Engineer: The target is a nucleotidyltransferase family protein from Micrococcales: MTGISYDPERLREIGERYGVARLDVFGSASRGDGHSESDIDLLYEFKPGTRLGFAFFALEDELTELFGRPVDLVARDSVNEYIRPQVVLDARPLYAA

The starting nanobody, numbered sequentially along its chain, is: QVQLVESGGGLVQAGGSLRLSCAASGYTISSYNMGWYRQAPGKERELVAGIPKRGSSTYYADSVKGRFTISRDNAKNTVYLQMNSLKPEDTAVYYCAASDSYSAEPLYWGQGTQVTVSS

Predicted structure:
């Protein structure tokens, strides 16, 4: 994650609390061509059976606080392999349970 | 007084589509996370789709991904749920809900609108 300082222990604690299986960074933050105020785009995957309700938006807010920049969460399984392969190829691991 | 009023429910054949609307009054939806919950008989109420106050990180339950789309129109103070490729298991009362931030529980609920999908 280019140019962004964050506490990895807080990331792990957030991931565990919200039942996150995986987070990958993509878009400008993964390629290092974003501005310092650019949103951070994350692909997410939850552990099987995770049901957050509106706590999903609390997750987004906590990650925004952690990185000091707005976070946009995109479901990994919303990416169509044949239409958006660039998203998958650009993605870089950030968190795994 | 904050009110959420759902519309657009009804009876539809499997494979069909419905569009639910949730008109809000007494507050501006741009300041709230909005969502659609559903509750089938004998089941717990579940979040089906959610849209944050910024509209950037939409959420969908696994059972509806690729078939349902949530959207908001801040100018009309209205949230929509487009439901395509409907299945009998989508039969439920659908509730519009709103929350102001970090709560797992909505602060405001609509009265609910029935969606019935026949095989």

Analyst: Every structure and binding effect here is computed, not measured.

Engineer: The first step changes the binder's Lys53 to Arg in CDR2 and Tyr102 to Ser in CDR3. Lys53 has no stable contact, while Tyr102 lies against the target's Asp61. What happens?

Analyst: The modelled interface improves, and this becomes the template. Arg53 also lacks a steady partner, but Ser102 hydrogen-bonds to Asp61. The backbone of binder Ser56 now bonds to target Asp72, and that of binder Thr58 to target Tyr44 and Leu73. Closer pairing of CDR2 with the target's strands may explain the gain, though neither mutation can be credited alone.

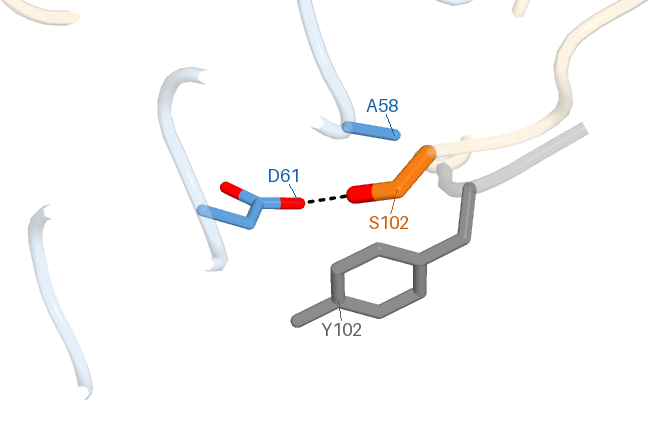
Tyr102 to Ser near target Ala58 and Asp61, with the old side chain gray, the new one orange and target residues blue. In every panel, a dashed line is a polar contact in that particular model; the discussion ignores those that don't recur across predictions.

Engineer: What about Ser57 to Thr with Ser99 to Leu? In CDR2, Ser57 touches target Phe56, Asp72 and Leu73, and hydrogen-bonds to Glu60 and the backbone of Val71 and Leu73. In CDR3, Ser99 rests on target Phe54.

Analyst: That ranks far worse, so the template stays. No reliable binding arrangement emerges. Threonine keeps the hydroxyl but adds a methyl, and leucine is much larger than serine, so either site may be crowded.

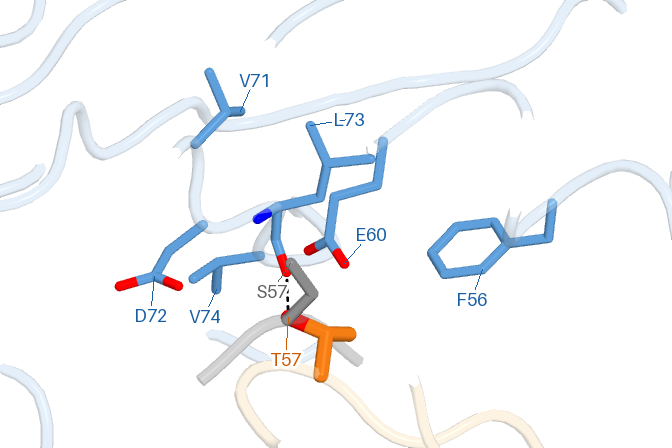
Ser57 to Thr, with target Phe56, Glu60 and Val71 through Val74.

Engineer: And Gly55 to Phe? This CDR2 glycine only grazes the target's Asp72.

Analyst: It is a poorer predicted binder and is dropped. The ring finds no lasting contact. Binder Arg53 and Arg54 gain salt bridges to target Asp61, and Ser56 bonds to Glu60, but Ser56 loses its bond to Asp72 and Ser57 its bonds to Glu60 and Leu73. The loop may need glycine's flexibility to sit properly.

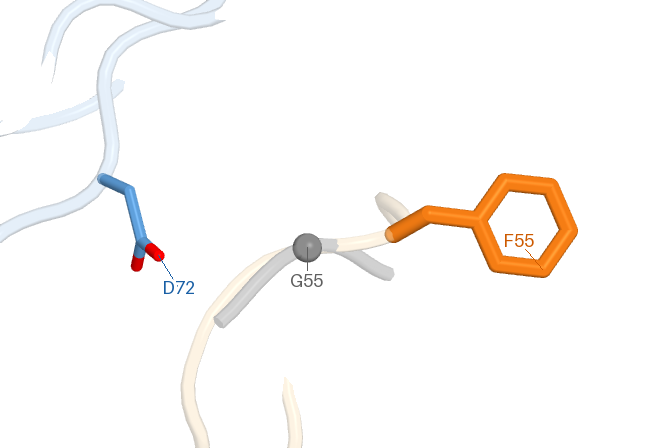
Gly55 to Phe beside target Asp72.

Engineer: Next come Tyr59 to Ser and Ser103 to Ala. Tyr59, in CDR2, packs against target Phe46 and Phe56, while Ser103, in CDR3, hardly reaches Phe54.

Analyst: The modelled interface deteriorates sharply, and neither is kept. Ser59 touches Phe56 but not Phe46, and Ala103 remains marginal. Binder Ser56 stops packing on Asp72, and binder Tyr60 loses a backbone bond to target Tyr44. Removing a ring from an aromatic patch is the likelier cause, though it isn't isolated.

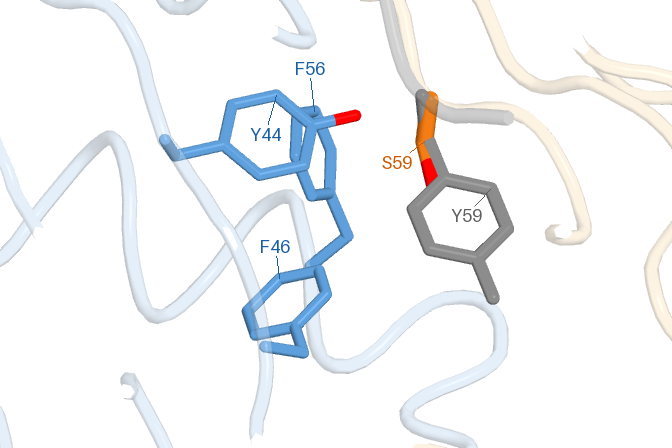
Tyr59 to Ser, with target Tyr44, Phe46 and Phe56.

Engineer: Suppose we take Ser56 to Pro and Ser57 to Met. Ser56 lies against target Asp72 and bonds to it through its backbone, and Ser57 has its hydrogen bonds to Glu60, Val71 and Leu73.

Analyst: This is expected to be a much weaker binder, and the template stands. The complex cannot be modelled with confidence. Proline has no backbone NH to donate and methionine has no hydroxyl, so either could break up the local hydrogen bonding.

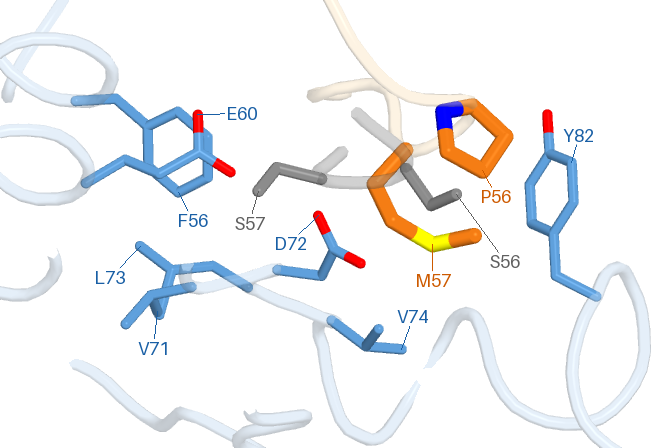
Ser56 to Pro and Ser57 to Met, with target Phe56, Glu60, Val71 through Val74, and Tyr82.

Engineer: How do Ile51 to Met and Ser102 to Trp fare? Ile51, in CDR2, brushes the target's Phe57, and Ser102 hydrogen-bonds to Asp61.

Analyst: The pair ranks worse and is set aside. Met51 is just as peripheral, and Trp102 still bonds to Asp61, so the contacts don't explain the decline.

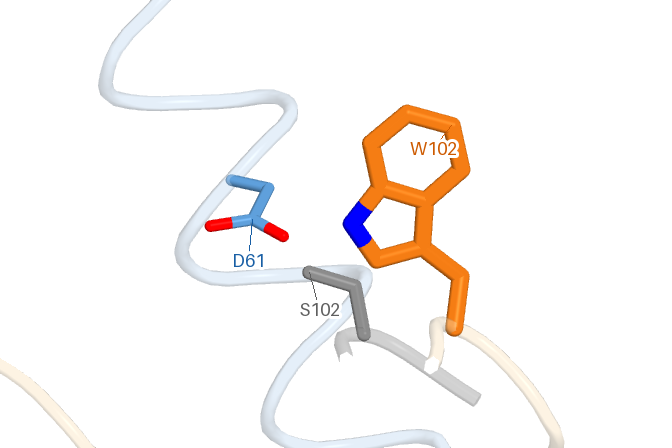
Ser102 to Trp beside target Asp61.

Engineer: In CDR3, what about Ser103 to Tyr and Pro106 to Phe? Ser103 skims the target's Phe54, and Pro106 packs against it.

Analyst: The modelled interface deteriorates, so we keep the template. Tyr103 reaches target Ala58, and Phe106 touches Phe54 and Phe57. Other contacts form too, including a salt bridge from binder Arg54 to Asp61. However, the binder's framework residues Tyr37 and Leu47 both lose their packing on Phe54, suggesting that the added bulk eases that ring out of its seat.

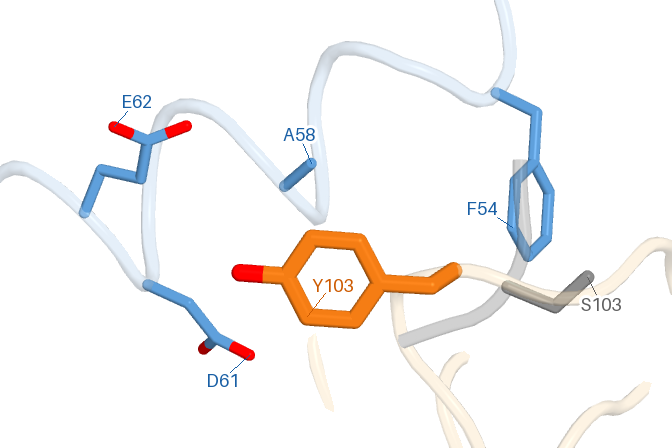
Ser103 to Tyr, with target Phe54, Ala58, Asp61 and Glu62.

Engineer: Now Asn33 to Glu and Ser56 to Asn. Asn33, in CDR1, rests on target Phe57, and Ser56 has its packing and backbone bond with Asp72.

Analyst: This is a better predicted binder and becomes the template. Glu33 still packs on Phe57, and Asn56 keeps both interactions with Asp72. Glu33 also brings a negative charge close to target Asp61, which would normally be unfavorable. The contacts leave the gain unexplained, and either mutation could be responsible.

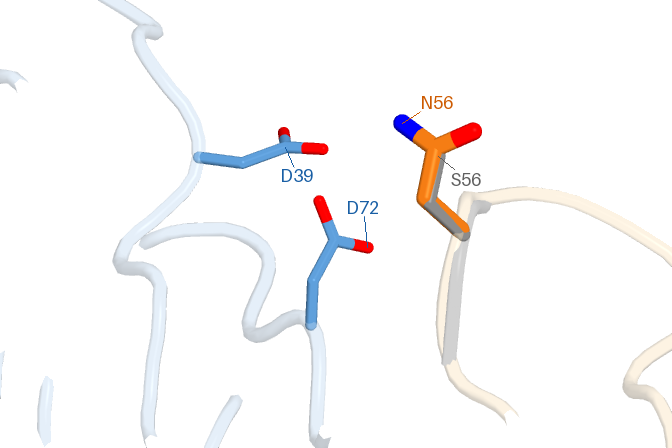
Ser56 to Asn, with target Asp39 and Asp72.

Engineer: What does Gly55 to Arg do? The glycine still makes only glancing contact with the acidic target residue Asp72.

Analyst: It ranks far worse and is discarded. Arg55 finds no steady partner. Binder Tyr59 and Ala97 pick up packing on target Phe57 and Phe54, respectively, but Asn56 comes away from Asp72, and the salt bridge from binder Glu46 to target Arg51 breaks. As with phenylalanine, a side chain here seems to unsettle the neighboring residues.

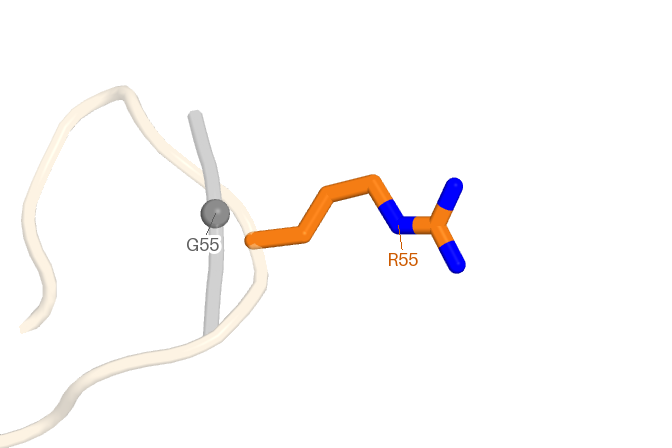
Gly55 to Arg, with the old binder overlaid on the new pose and no target residue near enough to draw.

Engineer: Consider Ser57 to Thr with Ser99 to Glu. Ser57 bonds to target Glu60 and the Leu73 backbone and packs on Asp72 and Leu73, while Ser99 sits against Phe54.

Analyst: A much weaker binder is expected, leaving the template unchanged. Again there is no trustworthy pose. Threonine may crowd its site, and glutamate puts bulk and charge beside a hydrophobic ring. Both threonine variants also change position 99, so the effects can't be separated.

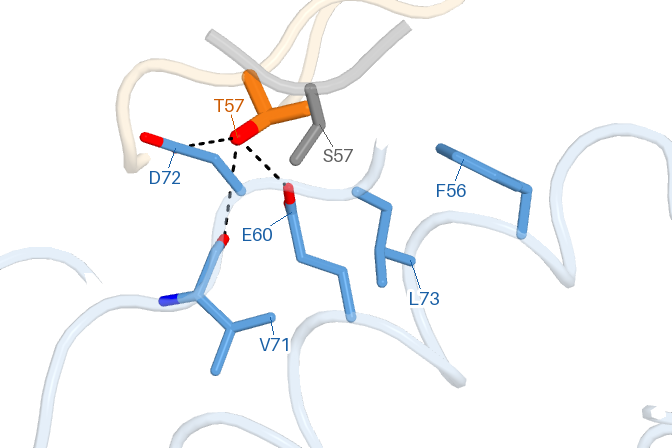
Ser57 to Thr, with target Phe56, Glu60, Val71, Asp72 and Leu73.

Engineer: And Gly55 to Ser with Ala98 to Asp? Gly55 is at the fringe of target Asp72, and Ala98, in CDR3, at the fringe of Phe54.

Analyst: The modelled interface deteriorates badly, and both are left behind. Ser55 gains a hydrogen bond to target Glu60, and binder Lys65 a salt bridge to Asp77, while Asp98 still scarcely meets Phe54. But binder Thr58 loses its backbone bonds to Tyr44 and Leu73. That fits a need for glycine at 55, although Asp98 may contribute.

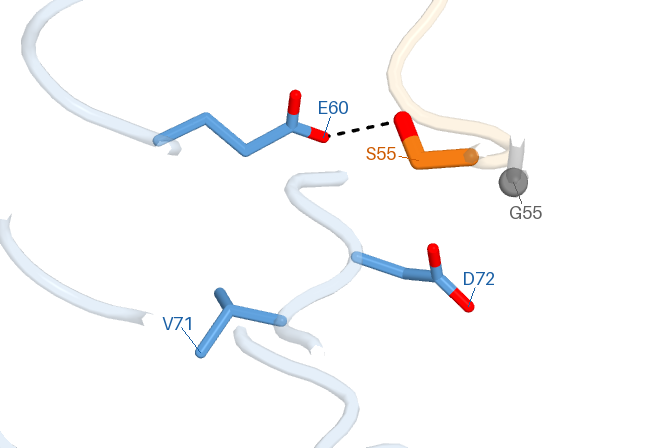
Gly55 to Ser, with target Glu60, Val71 and Asp72.

Engineer: What about Thr58 to Arg alone? This CDR2 residue bonds through its backbone to the target's Tyr44 and Leu73.

Analyst: It ranks better and is carried forward as the template. Arg58 keeps those bonds, which need no particular side chain. Binder Asn56 gains packing on target Tyr82, while Ser57 stops packing on Asp72. The arginine forms no salt bridge, so the benefit may come from a subtle resettling of the loop.

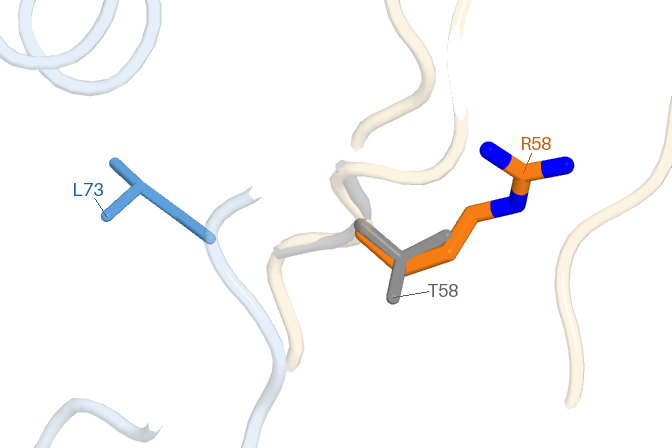
Thr58 to Arg beside target Leu73.

Engineer: Then Gly35 to His and Tyr59 to Asn? Gly35, in CDR1, barely meets target Phe54, and Tyr59 now lies against Tyr44, Phe46 and Phe56.

Analyst: That is a far poorer predicted binder, so the template holds. The prediction settles on no convincing complex. Asparagine, like serine earlier, cannot supply an aromatic face at 59, and histidine may take up room that Phe54 needs. Either could account for it.

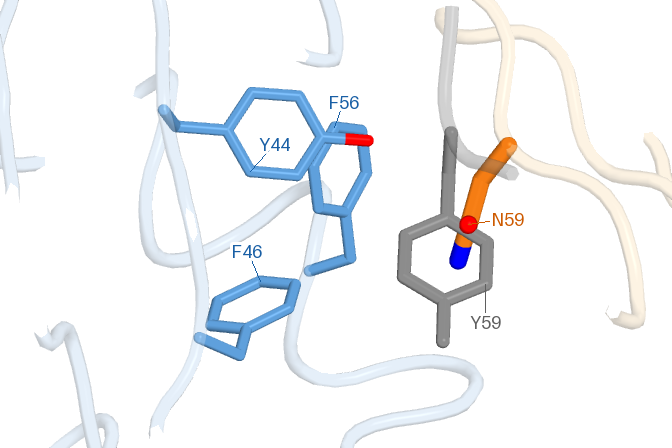
Tyr59 to Asn, with target Tyr44, Phe46 and Phe56.

Engineer: How about Ser99 to Val by itself? The serine packs on the target's Phe54.

Analyst: It ranks much worse and is not kept. Val99 still touches Phe54, but the binder shifts. Its Glu33 moves onto Phe54 and its Tyr59 onto target Gly53, while Asn56 leaves Asp72 and Glu46 loses its salt bridge to Arg51. Together with the leucine and glutamate variants, this suggests there is little room beyond a serine.

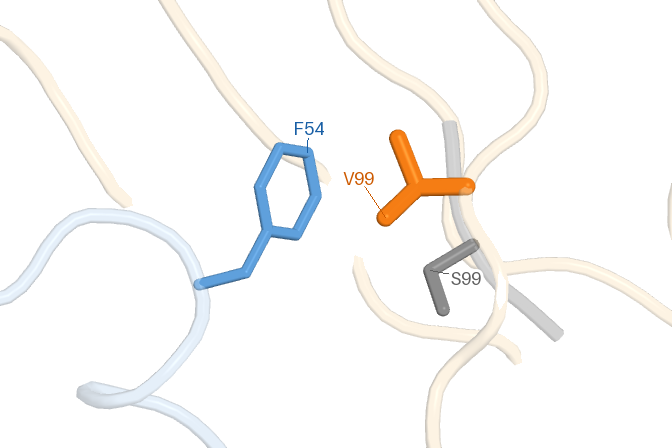
Ser99 to Val beside target Phe54.

Engineer: And Ser57 to Asp by itself? The serine hydrogen-bonds to target Glu60 and the backbone of Leu73, and also packs against that leucine.

Analyst: We expect a far weaker binder and retain the template. Asp57 presses against Glu60, with Asp72 also close. The pose moves, and binder Asn56 loses both Asp72 and Tyr82. Charge repulsion is plausible, and since the neutral threonine and methionine variants also fare poorly, serine's size and hydroxyl probably matter too.

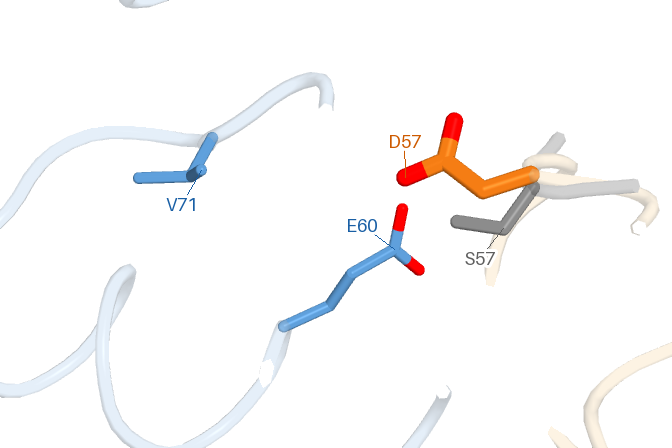
Ser57 to Asp near target Glu60 and Val71, with the old binder overlaid on the new pose.

Engineer: What of Gly50 to Lys with Pro52 to Ala, both in CDR2? Gly50 lightly touches the target's Phe57, and Pro52 packs on it.

Analyst: The modelled interface deteriorates severely, and neither mutation stays. No dependable pose is found. Lysine may be too large beside Phe57, and alanine gives up proline's rigidity and some packing surface, but their shares are unknown.

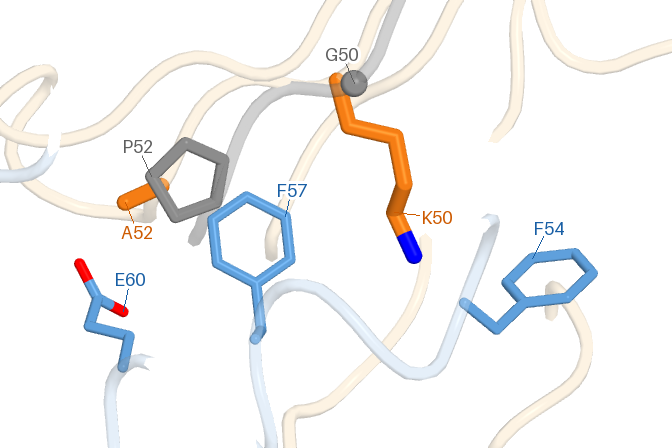
Gly50 to Lys and Pro52 to Ala, with target Phe54, Phe57 and Glu60.

Engineer: Which design comes out best overall?

Analyst: The template carrying Asn33 to Glu, Lys53 to Arg, Ser56 to Asn, Thr58 to Arg and Tyr102 to Ser. It ranks far better than the start, with a confidently predicted interface: QVQLVESGGGLVQAGGSLRLSCAASGYTISSYEMGWYRQAPGKERELVAGIPRRGNSRYYADSVKGRFTISRDNAKNTVYLQMNSLKPEDTAVYYCAASDSSSAEPLYWGQGTQVTVSS

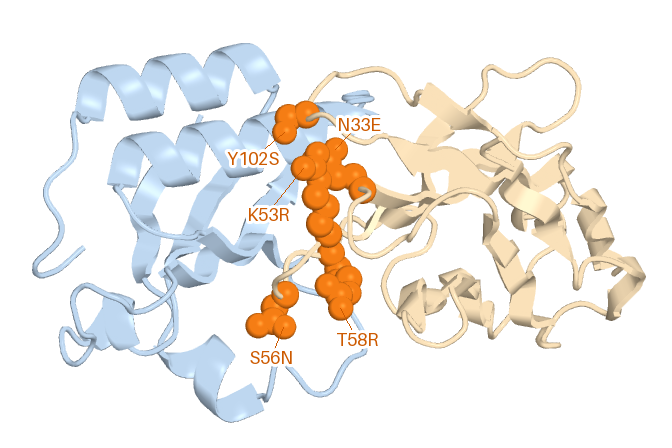
The final complex, with the target pale blue, the binder pale orange and side chains that differ from the start as orange spheres.

Engineer: So what does this target want from a binder?

Analyst: The predictions favor a CDR2 laid along the target's strands, with binder Asn56, Arg58 and Tyr60 making backbone bonds to target Asp72, Leu73 and Tyr44. They favor glycine at binder position 55, serine at 57 to bond with target Glu60 and Leu73, and an aromatic side chain at 59 against target Tyr44, Phe46 and Phe56.

On the helical side, target Phe54 is best seated among binder Tyr37, Leu47, Pro106 and a small Ser99, with Glu33 and Pro52 against target Phe57. At the edges, binder Ser102 bonds to Asp61 and Glu46 pairs with Arg51.

The predictions argue against a side chain at 55, an acid at 57 and extra bulk at 57 or 99. Less certainly, they disfavor proline at 56 and large residues at 35, 50 or 106. New contacts tend not to pay when they cost CDR2 its hydrogen bonds or loosen the packing around Phe54.